The target is a glyoxalase-like domain protein from the Terrabacteria group.

Target sequence: MSEPTPAPVNTVTWWELPVTDLDQAKSFYGAVFGWTFTPFGEGYEGILNGSEMIGGLWQAPELAPSDGIRVYVNVADLEATLAAAEAAGGTVRNTREEVGGDMGWWAQIVDPGGRLVGLCTDNAAA

Starting nanobody, numbered sequentially along the chain: EVQLVESGGGLVQTGDSLRLSCAASGSISSSNFVAWFRQAPGKQRELVARVLPGRGTYYADFAKVRFTISRDTAKQTVYLQMSSLRPEDTAVYYCAVRRSGRTYWGQGTQVTVSS

The two are predicted to dock like this:
């Protein structure tokens, strides 16, 4: 593939793993996968595999059974995706919000089973 | 292949401002995150600022009031505006972006702040 392309749409672009003990988690995943970690915000570590930052490890005060990996899906049309989610039996947790620093926008949906899924886009509202 | 090139560094005096730029040789229009790190001689690389969906913009304590991260998607460029520079800010500054499941790092630009 030789041409530059826009970032893939409808594809997971980031993920986060909530943990209650950051040091324990870093020790475990470092031992099992050889991951290393770099501070990436308050209570938040970037997960590195070599030079690749593959996701985030963040401290939650506690974990409910529904807490799991949080994914962010890049989408072309945020409002159309929110509408499609509602039409398909989900709910909108929040509508378009700025990420900050002119870094695009994000939102959240909840699927019919209660799973939270993040959405992001670089495209302004139509 | 995307390559990032930082620019805008240089030698300045305490109290000066600089704007660092991070330009891509390819598209970075839809980044999962953008971030700036710095590394002073003999020290570990440390986060300066980053932006993530759902978590907003974070600045390290030393950067909080004095530095601003931003992006111009039309120009495929990420910026770090630095003000009130101090000798302690002397370091090589690196940008990082994540696009298409890949994380890209720039080669760095030197910032030197004299007393």
């Amino acid at each position: 593939m030789s041409e530059p392309t826009p970032a893939p749409v409808n594809t997971v672009t980031w993920w986060e793993l909530p943990v209650t003990d950051l040091d324990q988690a870093k020790s475990f995943y470092g031992a099992v996968f050889g991951w290393t970690f770099t501070p990436f915000g308050e209570g938040y570590e970037g997960i590195l595999n070599g030079s690749e930052m593959i996701g985030g490890l963040w401290q939650a005060p506690e974990l409910a059974p529904s807490d799991g990996i949080r994914v962010y899906v890049n989408v072309a049309d945020l409002e159309a995706t929110l509408a499609a989610a509602e039409a398909a039996g989900g709910t909108v947790r929040n509508t378009r919000e700025e990420v900050g620093g002119d870094m695009g926008w994000w939102a959240q949906i909840v699927d019919p089973g209660g799973r939270l899924v993040g959405l992001c886009t670089d495209n302004a509202a139509a | 292949e995307v390559q990032l090139v930082e620019s805008g560094g240089g030698l300045v005096q305490t109290g000066d401002s600089l704007r660092l730029s991070c330009a891509a040789s390819g598209s970075i229009s839809s980044s999962n995150f953008v971030a700036w790190f710095r590394q002073a001689p003999g020290k570990q690389r440390e986060l300066v600022a980053r932006v993530l969906p759902g978590r907003g913009t974070y600045y390290a304590d030393f950067a909080k009031v004095r530095f601003t991260i931003s992006r111009d998607t039309a120009k495929q460029t990420v910026y770090l505006q630095m003000s009130s520079l101090r000798p302690e800010d002397t370091a090589v500054y690196y940008c990082a972006v994540r696009r298409s499941g890949r994380t890209y790092w720039g080669q760095g630009t030197q910032v030197t702040v004299s007393s």

All structures and binding outcomes here are computed predictions, and none has been checked by experiment.

## Design 1: R55Y

What happens when R55Y puts a tyrosine into the binder's CDR2?

Predicted affinity falls. Arg55 forms a salt bridge with the target's Glu16 and rests against its Tyr44 and Trp58, though close to its positively charged Arg70. Tyrosine keeps the Tyr44 contact but offers Glu16 only a neutral hydrogen bond, so losing the charge pair may outweigh any relief from repulsion. The starting nanobody remains the template, the best design so far and the base for the next mutations.

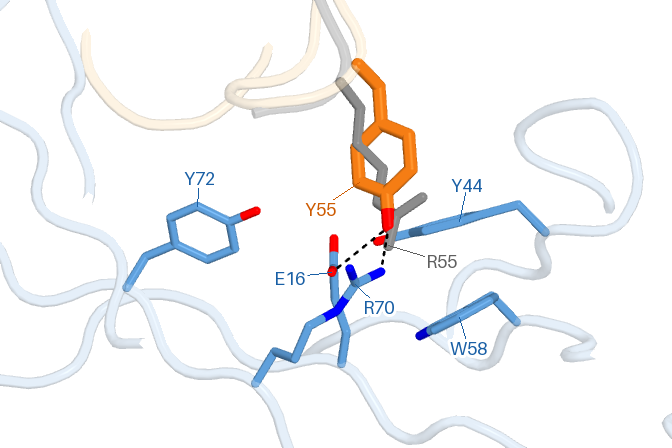
R55Y is shown with the old side chain in gray, the new one in orange, and target residues Glu16, Tyr44, Trp58, Arg70 and Tyr72 in blue. Here and below, any dashes link polar atoms that lie close in one sampled model; the text counts only contacts that most of the models share.

## Design 2: R50F, P53T, R55K

How does CDR2 respond to R50F, P53T and R55K together?

The design is predicted to bind far more weakly. In the template, Arg50 hydrogen-bonds to the backbone of target Phe40, Pro53 sits against target Tyr72 and Cys120, and Arg55 pairs with target Glu16. The variant cannot be placed reliably, so its contacts are unknown and no single mutation can be blamed. None is kept.

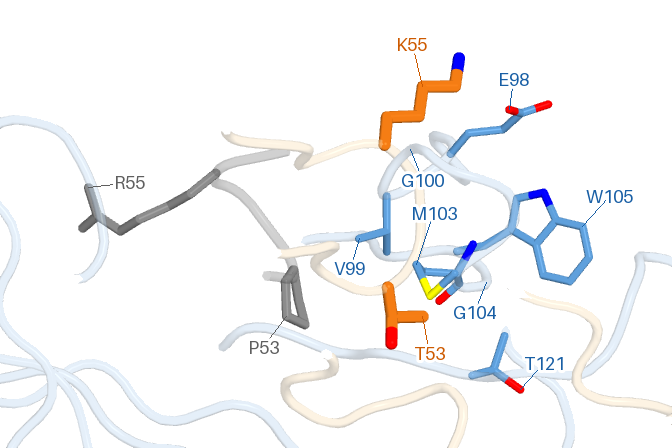
R55K and P53T are shown with the variant laid onto the earlier design's pose, near target Val99, Gly100, Met103 and Trp105.

## Design 3: L52S

What does L52S do in CDR2?

Predicted affinity falls sharply, and leucine stays. The binder's Leu52 nestles among the target's aromatic Trp14, Phe40 and Tyr44. No dependable binding arrangement emerges with serine, which is probably too small and polar for this hydrophobic patch.

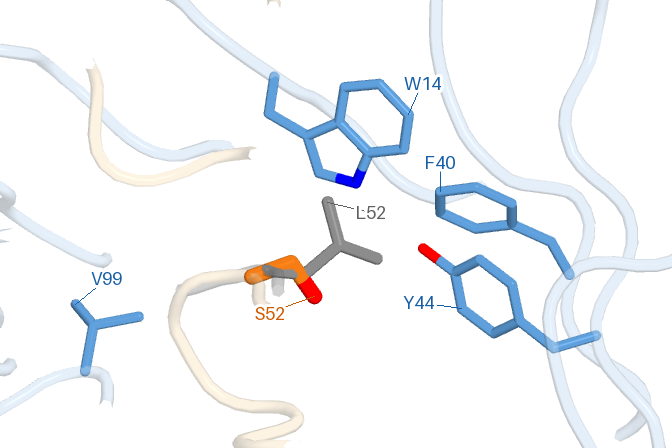
L52S is shown with target Trp14, Phe40, Tyr44 and Val99.

## Design 4: S30G, Y58M, R102L

What follows from S30G, Y58M and R102L, one mutation in each CDR?

Predicted affinity is lower. Binder Gly30 retains a backbone hydrogen bond to target Asp122 but lacks the one from serine's side chain. Met58 reaches target Gly41 without covering Glu42 as tyrosine does, while binder position 102 only grazes target Glu52 either way. Either lost contact could contribute, and the template is unchanged.

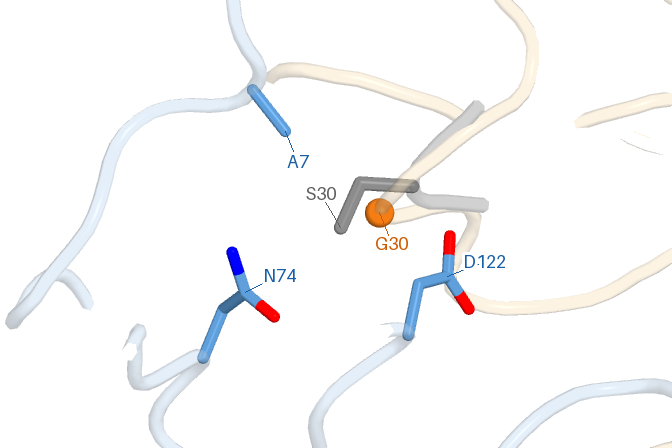
S30G appears beside target Ala7, Asn74 and Asp122.

## Design 5: R50Y, R55V, G101N

How do R50Y and R55V in CDR2 fare alongside G101N in CDR3?

Predicted affinity is far lower, so the set is dropped. The template's Gly101 hardly meets target Glu52, whereas its Arg50 and Arg55 engage target Phe40 and Glu16. Removing the arginines is a plausible cause, but the modelled complex is too uncertain to show what the replacements do.

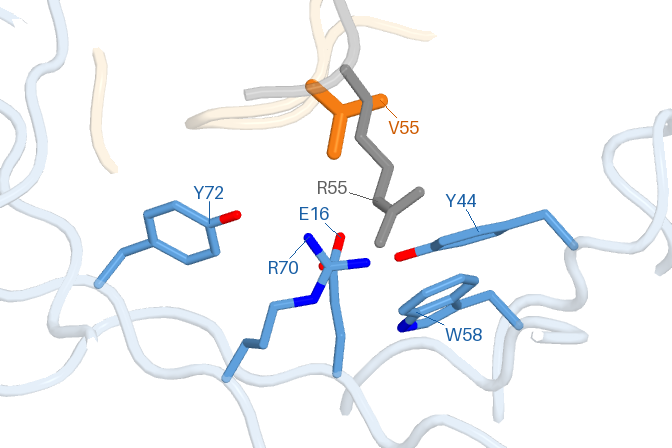
R55V is drawn with target Glu16, Tyr44, Trp58, Arg70 and Tyr72.

## Design 6: R50N

What if R50N is the only change to CDR2?

The nanobody is predicted to bind more weakly. Like arginine, Asn50 lies against target Phe40 and hydrogen-bonds to its backbone, so the local contacts do not explain the result. Farther away, binder Arg71 loses its salt bridge with target Asp122, which may reflect a shifted fit. Arg50 is retained.

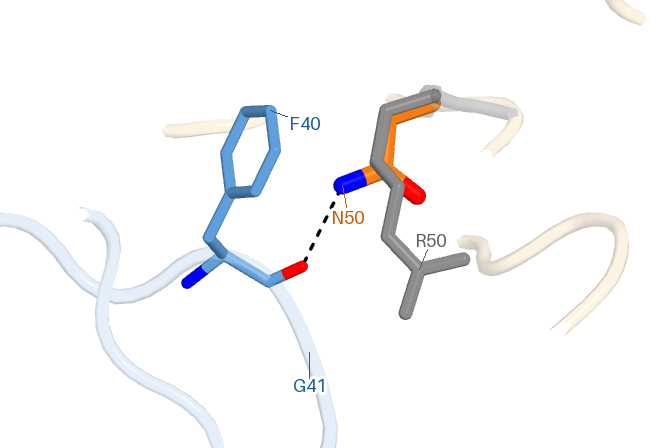
R50N is shown next to target Phe40 and Gly41.

## Design 7: L52V, G54E, R98Y

What comes of combining L52V and G54E in CDR2 with R98Y in CDR3?

Predicted affinity falls steeply, and the template stands. Its Leu52 contacts the target's aromatic patch, its Gly54 skims target Tyr72 and Trp106, and its Arg98 pairs with target Glu52 while hydrogen-bonding to the backbone of target Thr13 and Met53. The variant has no trustworthy placement. A smaller hydrophobe, an added negative charge or a missing salt bridge could each be responsible.

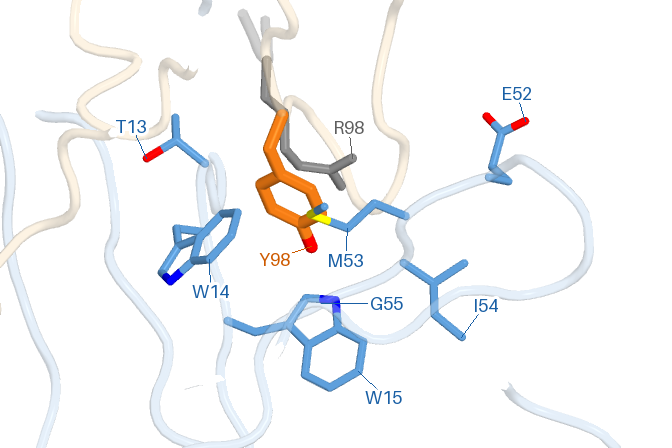
R98Y appears with target Thr13, Trp14, Glu52, Met53 and Ile54.

## Design 8: Y58K

How does Y58K in CDR2 affect the interface?

It lowers predicted affinity. The binder's Tyr58 lies over target Gly41 and Glu42, while lysine only brushes Glu42 and forms no salt bridge despite the opposite charge. A broad ring seems to cover this loop better than a flexible chain, in line with the earlier Y58M design. Tyrosine stays.

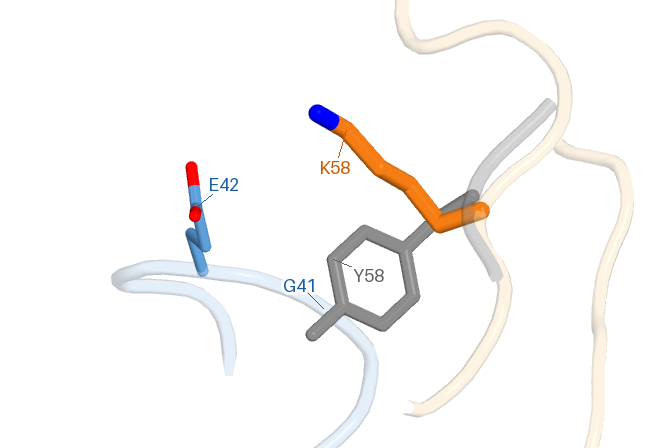
Y58K is drawn beside target Gly41 and Glu42.

## Design 9: V34M, P53I, G54R

What happens when V34M in CDR1 joins P53I and G54R in CDR2?

Predicted affinity rises, and this design becomes the template. Met34 keeps valine's contact with target Met103 and extends to target Gly101. Ile53 gives up a backbone hydrogen bond to target Tyr72, but still touches that ring and Cys120 while adding the target's Val99 and Trp106. Where glycine makes little contact, Arg54 forms a salt bridge with target Glu16 and runs along Tyr72, Trp106 and the like-charged Arg70.

Elsewhere, binder Arg50 and Thr73 gain hydrogen bonds to target Gly41 and Asp102, respectively, while binder Arg71 loses its salt bridge. Fuller hydrophobic packing and the new charge pair probably help, although the mutations' separate contributions are unknown.

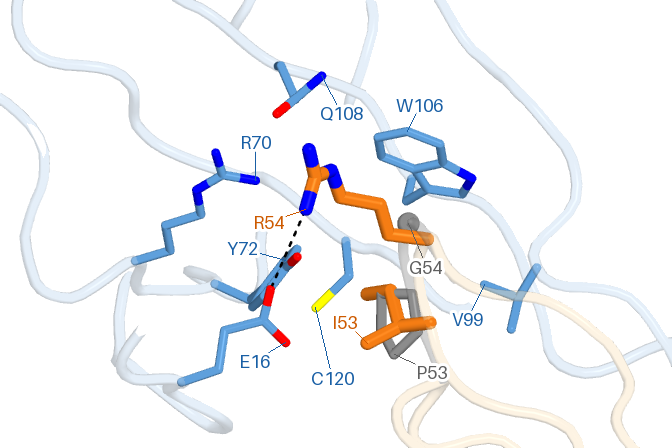
P53I and G54R are shown among target Glu16, Arg70, Tyr72, Val99, Trp106 and Cys120.

## Design 10: S30H, M34Y, R50F

How does this template take S30H and M34Y in CDR1 with R50F in CDR2?

The result is predicted to bind much more weakly and is set aside. The template's Ser30 now scarcely reaches target Asp122, but Met34 meets target Gly101 and Met103, and Arg50 holds the target's Phe40 to Glu42 stretch through hydrogen bonds and a salt bridge. Phenylalanine's side chain can supply neither. That is only one possible cause, since the variant's position on the target is unresolved.

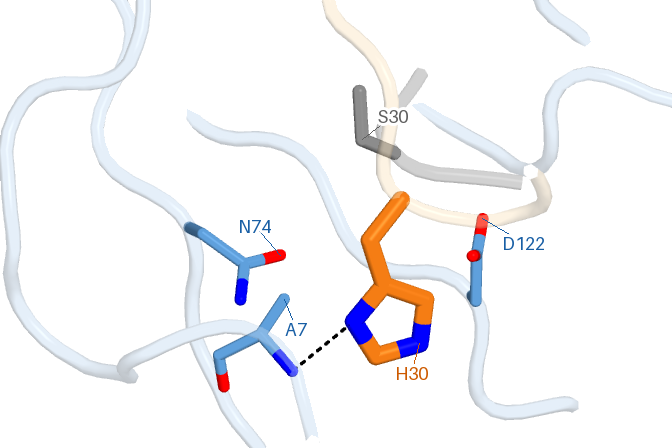
S30H is shown near target Ala7, Asn74 and Asp122.

## Design 11: F33P, I53P, R55S

What is the effect of F33P in CDR1 with I53P and R55S in CDR2?

Predicted affinity is much lower. The mutations remove Phe33 from target Trp14, Phe40 and Met53, undo Ile53's wider hydrophobic contact, and take Arg55 away from target Glu16. No credible complex shows the new contacts, but the smaller side chains may leave gaps, and proline may distort CDR1. Nothing carries forward.

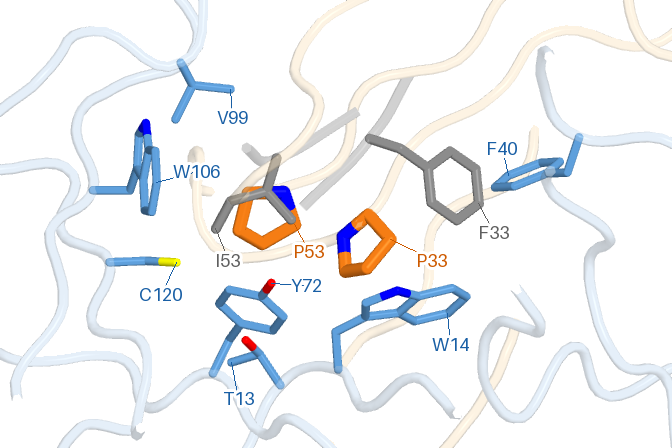
I53P and F33P appear with target Trp14, Phe40, Tyr72, Val99 and Trp106.

## Design 12: S100N

What does S100N do in CDR3?

Predicted affinity is about the same. Binder Ser100 hydrogen-bonds to the backbone of target Thr5, whereas asparagine leans on target Ala7 and Pro8. One modest contact with the target's N-terminal loop apparently substitutes for another, and the template keeps serine.

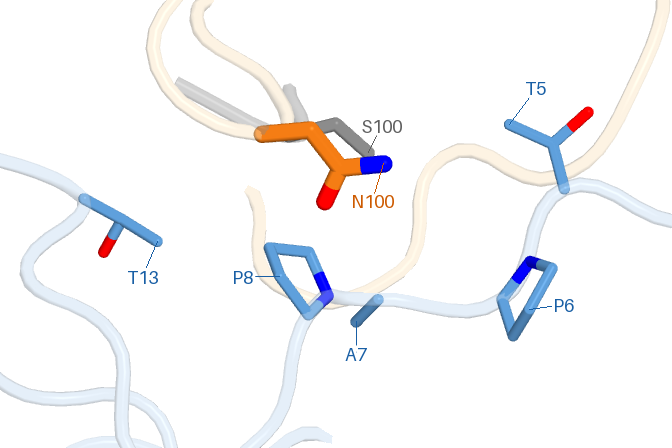
S100N is drawn with target Thr5, Pro6, Ala7, Pro8 and Thr13.

## Design 13: R55Y

How does R55Y fare in the current template's CDR2?

This time the design is predicted to bind more tightly, and it becomes the template. Tyr55 gives up the salt bridge to target Glu16 and the contact with Trp58, stays against target Tyr44, and hydrogen-bonds to target Arg70. The neighboring binder Arg54 gains hydrogen bonds to target Tyr72 and Gln108.

Context likely explains the contrast with design 1. With Arg54 already pairing with Glu16, a second positive charge near Arg70 may cost more than it contributes, and tyrosine replaces that repulsion with a hydrogen bond.

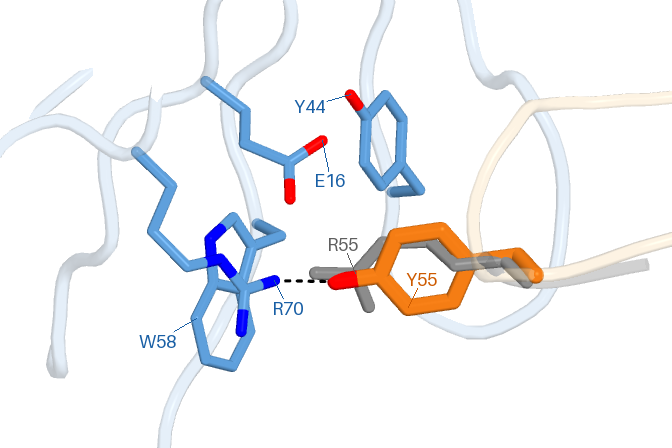
R55Y is shown with target Glu16, Tyr44, Trp58 and Arg70.

## Design 14: R50H

What happens when R50H places histidine in CDR2?

Predicted affinity falls a long way, so arginine stays. Binder Arg50 lies against target Phe40, hydrogen-bonds to the backbone there and at Gly41, and pairs with target Glu42. Histidine is shorter and mostly neutral, and probably cannot reproduce this network, though the variant is not placed well enough to tell.

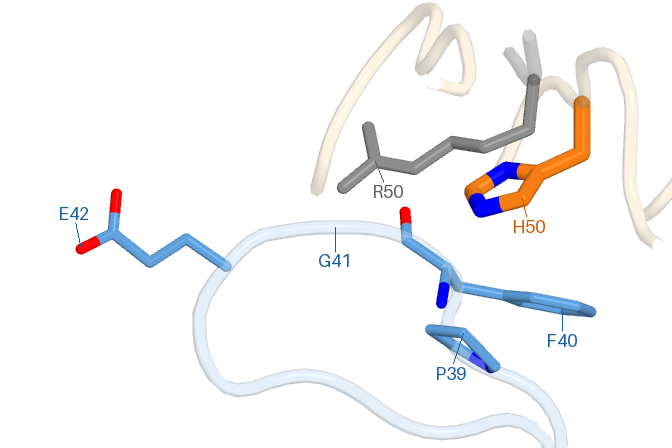
R50H appears beside target Pro39, Phe40, Gly41 and Glu42.

## Design 15: L52T, I53Y, Y55W

What do L52T, I53Y and Y55W do together in CDR2?

They leave predicted affinity far lower and are not kept. Thr52 loses leucine's contacts with target Trp14, Phe40 and Tyr44, and only skirts the target's Val99 and Met103. Tyr53 still meets target Tyr72 and Val99 but trades Trp106 for Cys120. Trp55 touches target Tyr44 and Trp58 and hydrogen-bonds to Glu16 instead of Arg70. Binder Arg50 also loses its bonds to target Gly41 and Glu42. Vacating the aromatic patch is a likely contributor, given L52S, but it is not isolated here.

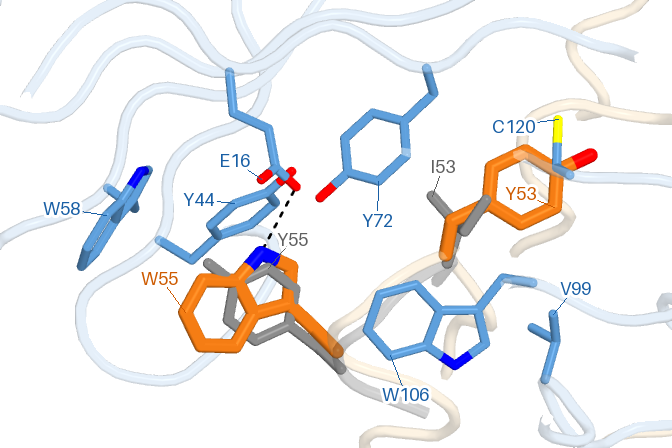
I53Y and Y55W are shown among target Glu16, Tyr44, Trp58, Tyr72, Val99, Trp106 and Cys120.

## Design 16: S29P, S100D, T103S

How does S29P in CDR1 combine with S100D and T103S in CDR3?

Predicted affinity is essentially unchanged, and the template stays as it is. Pro29, like serine, makes only glancing contact with target Thr5 and Asp122. Asp100 settles against target Pro8, which serine merely brushes, and Ser103 preserves threonine's hydrogen bonds to target Glu52 and Met53. These mutations appear too peripheral or conservative to matter much together.

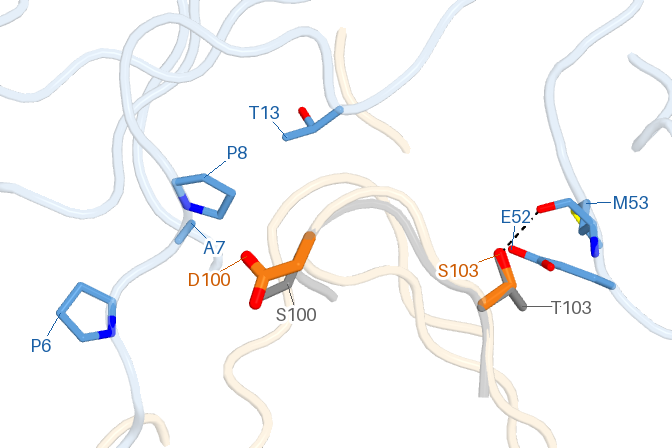
T103S and S100D are drawn with target Ala7, Pro8, Glu52 and Met53.

## What does this target want from a binder?

The best design overall is design 13, which carries V34M, P53I, G54R and R55Y. Its predicted affinity is far higher than the starting nanobody's, although the interface is modelled with only moderate confidence.

Its sequence is: EVQLVESGGGLVQTGDSLRLSCAASGSISSSNFMAWFRQAPGKQRELVARVLIRYGTYYADFAKVRFTISRDTAKQTVYLQMSSLRPEDTAVYYCAVRRSGRTYWGQGTQVTVSS

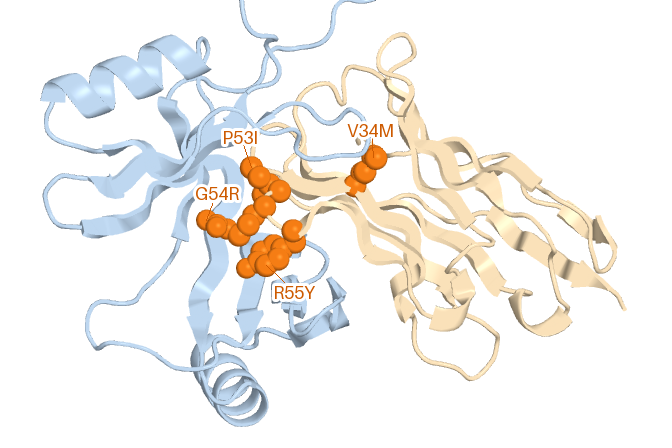
The whole final complex shows the target in pale blue and the binder in pale orange, with side chains that differ from the start as orange spheres.

The predictions favor hydrophobic cover for the target's Trp14, Phe40 and Tyr44, supplied by binder Leu52 with Phe33 alongside. They also favor a long, positive hydrogen-bond donor at binder position 50 and an aromatic ring at 58, both facing the target's Phe40 to Glu42 stretch. In CDR3, Arg98 and Thr103 hold target Glu52 and Met53, though neither is tested alone.

As a group, the binder's hydrophobic Met34 and Ile53 and positive Arg54 suit the surface around target Met103, Val99, Trp106 and Glu16. Glu16 appears to want a positive partner, and once Arg54 provides it, neutral Tyr55 is preferred beside target Arg70.

The predictions argue against a small polar residue at binder position 52, replacing Arg50 or Tyr58, and leaving target Glu16 without a countercharge. The mutations tried at binder positions 29, 100 and 103 are tolerated but bring no predicted gain.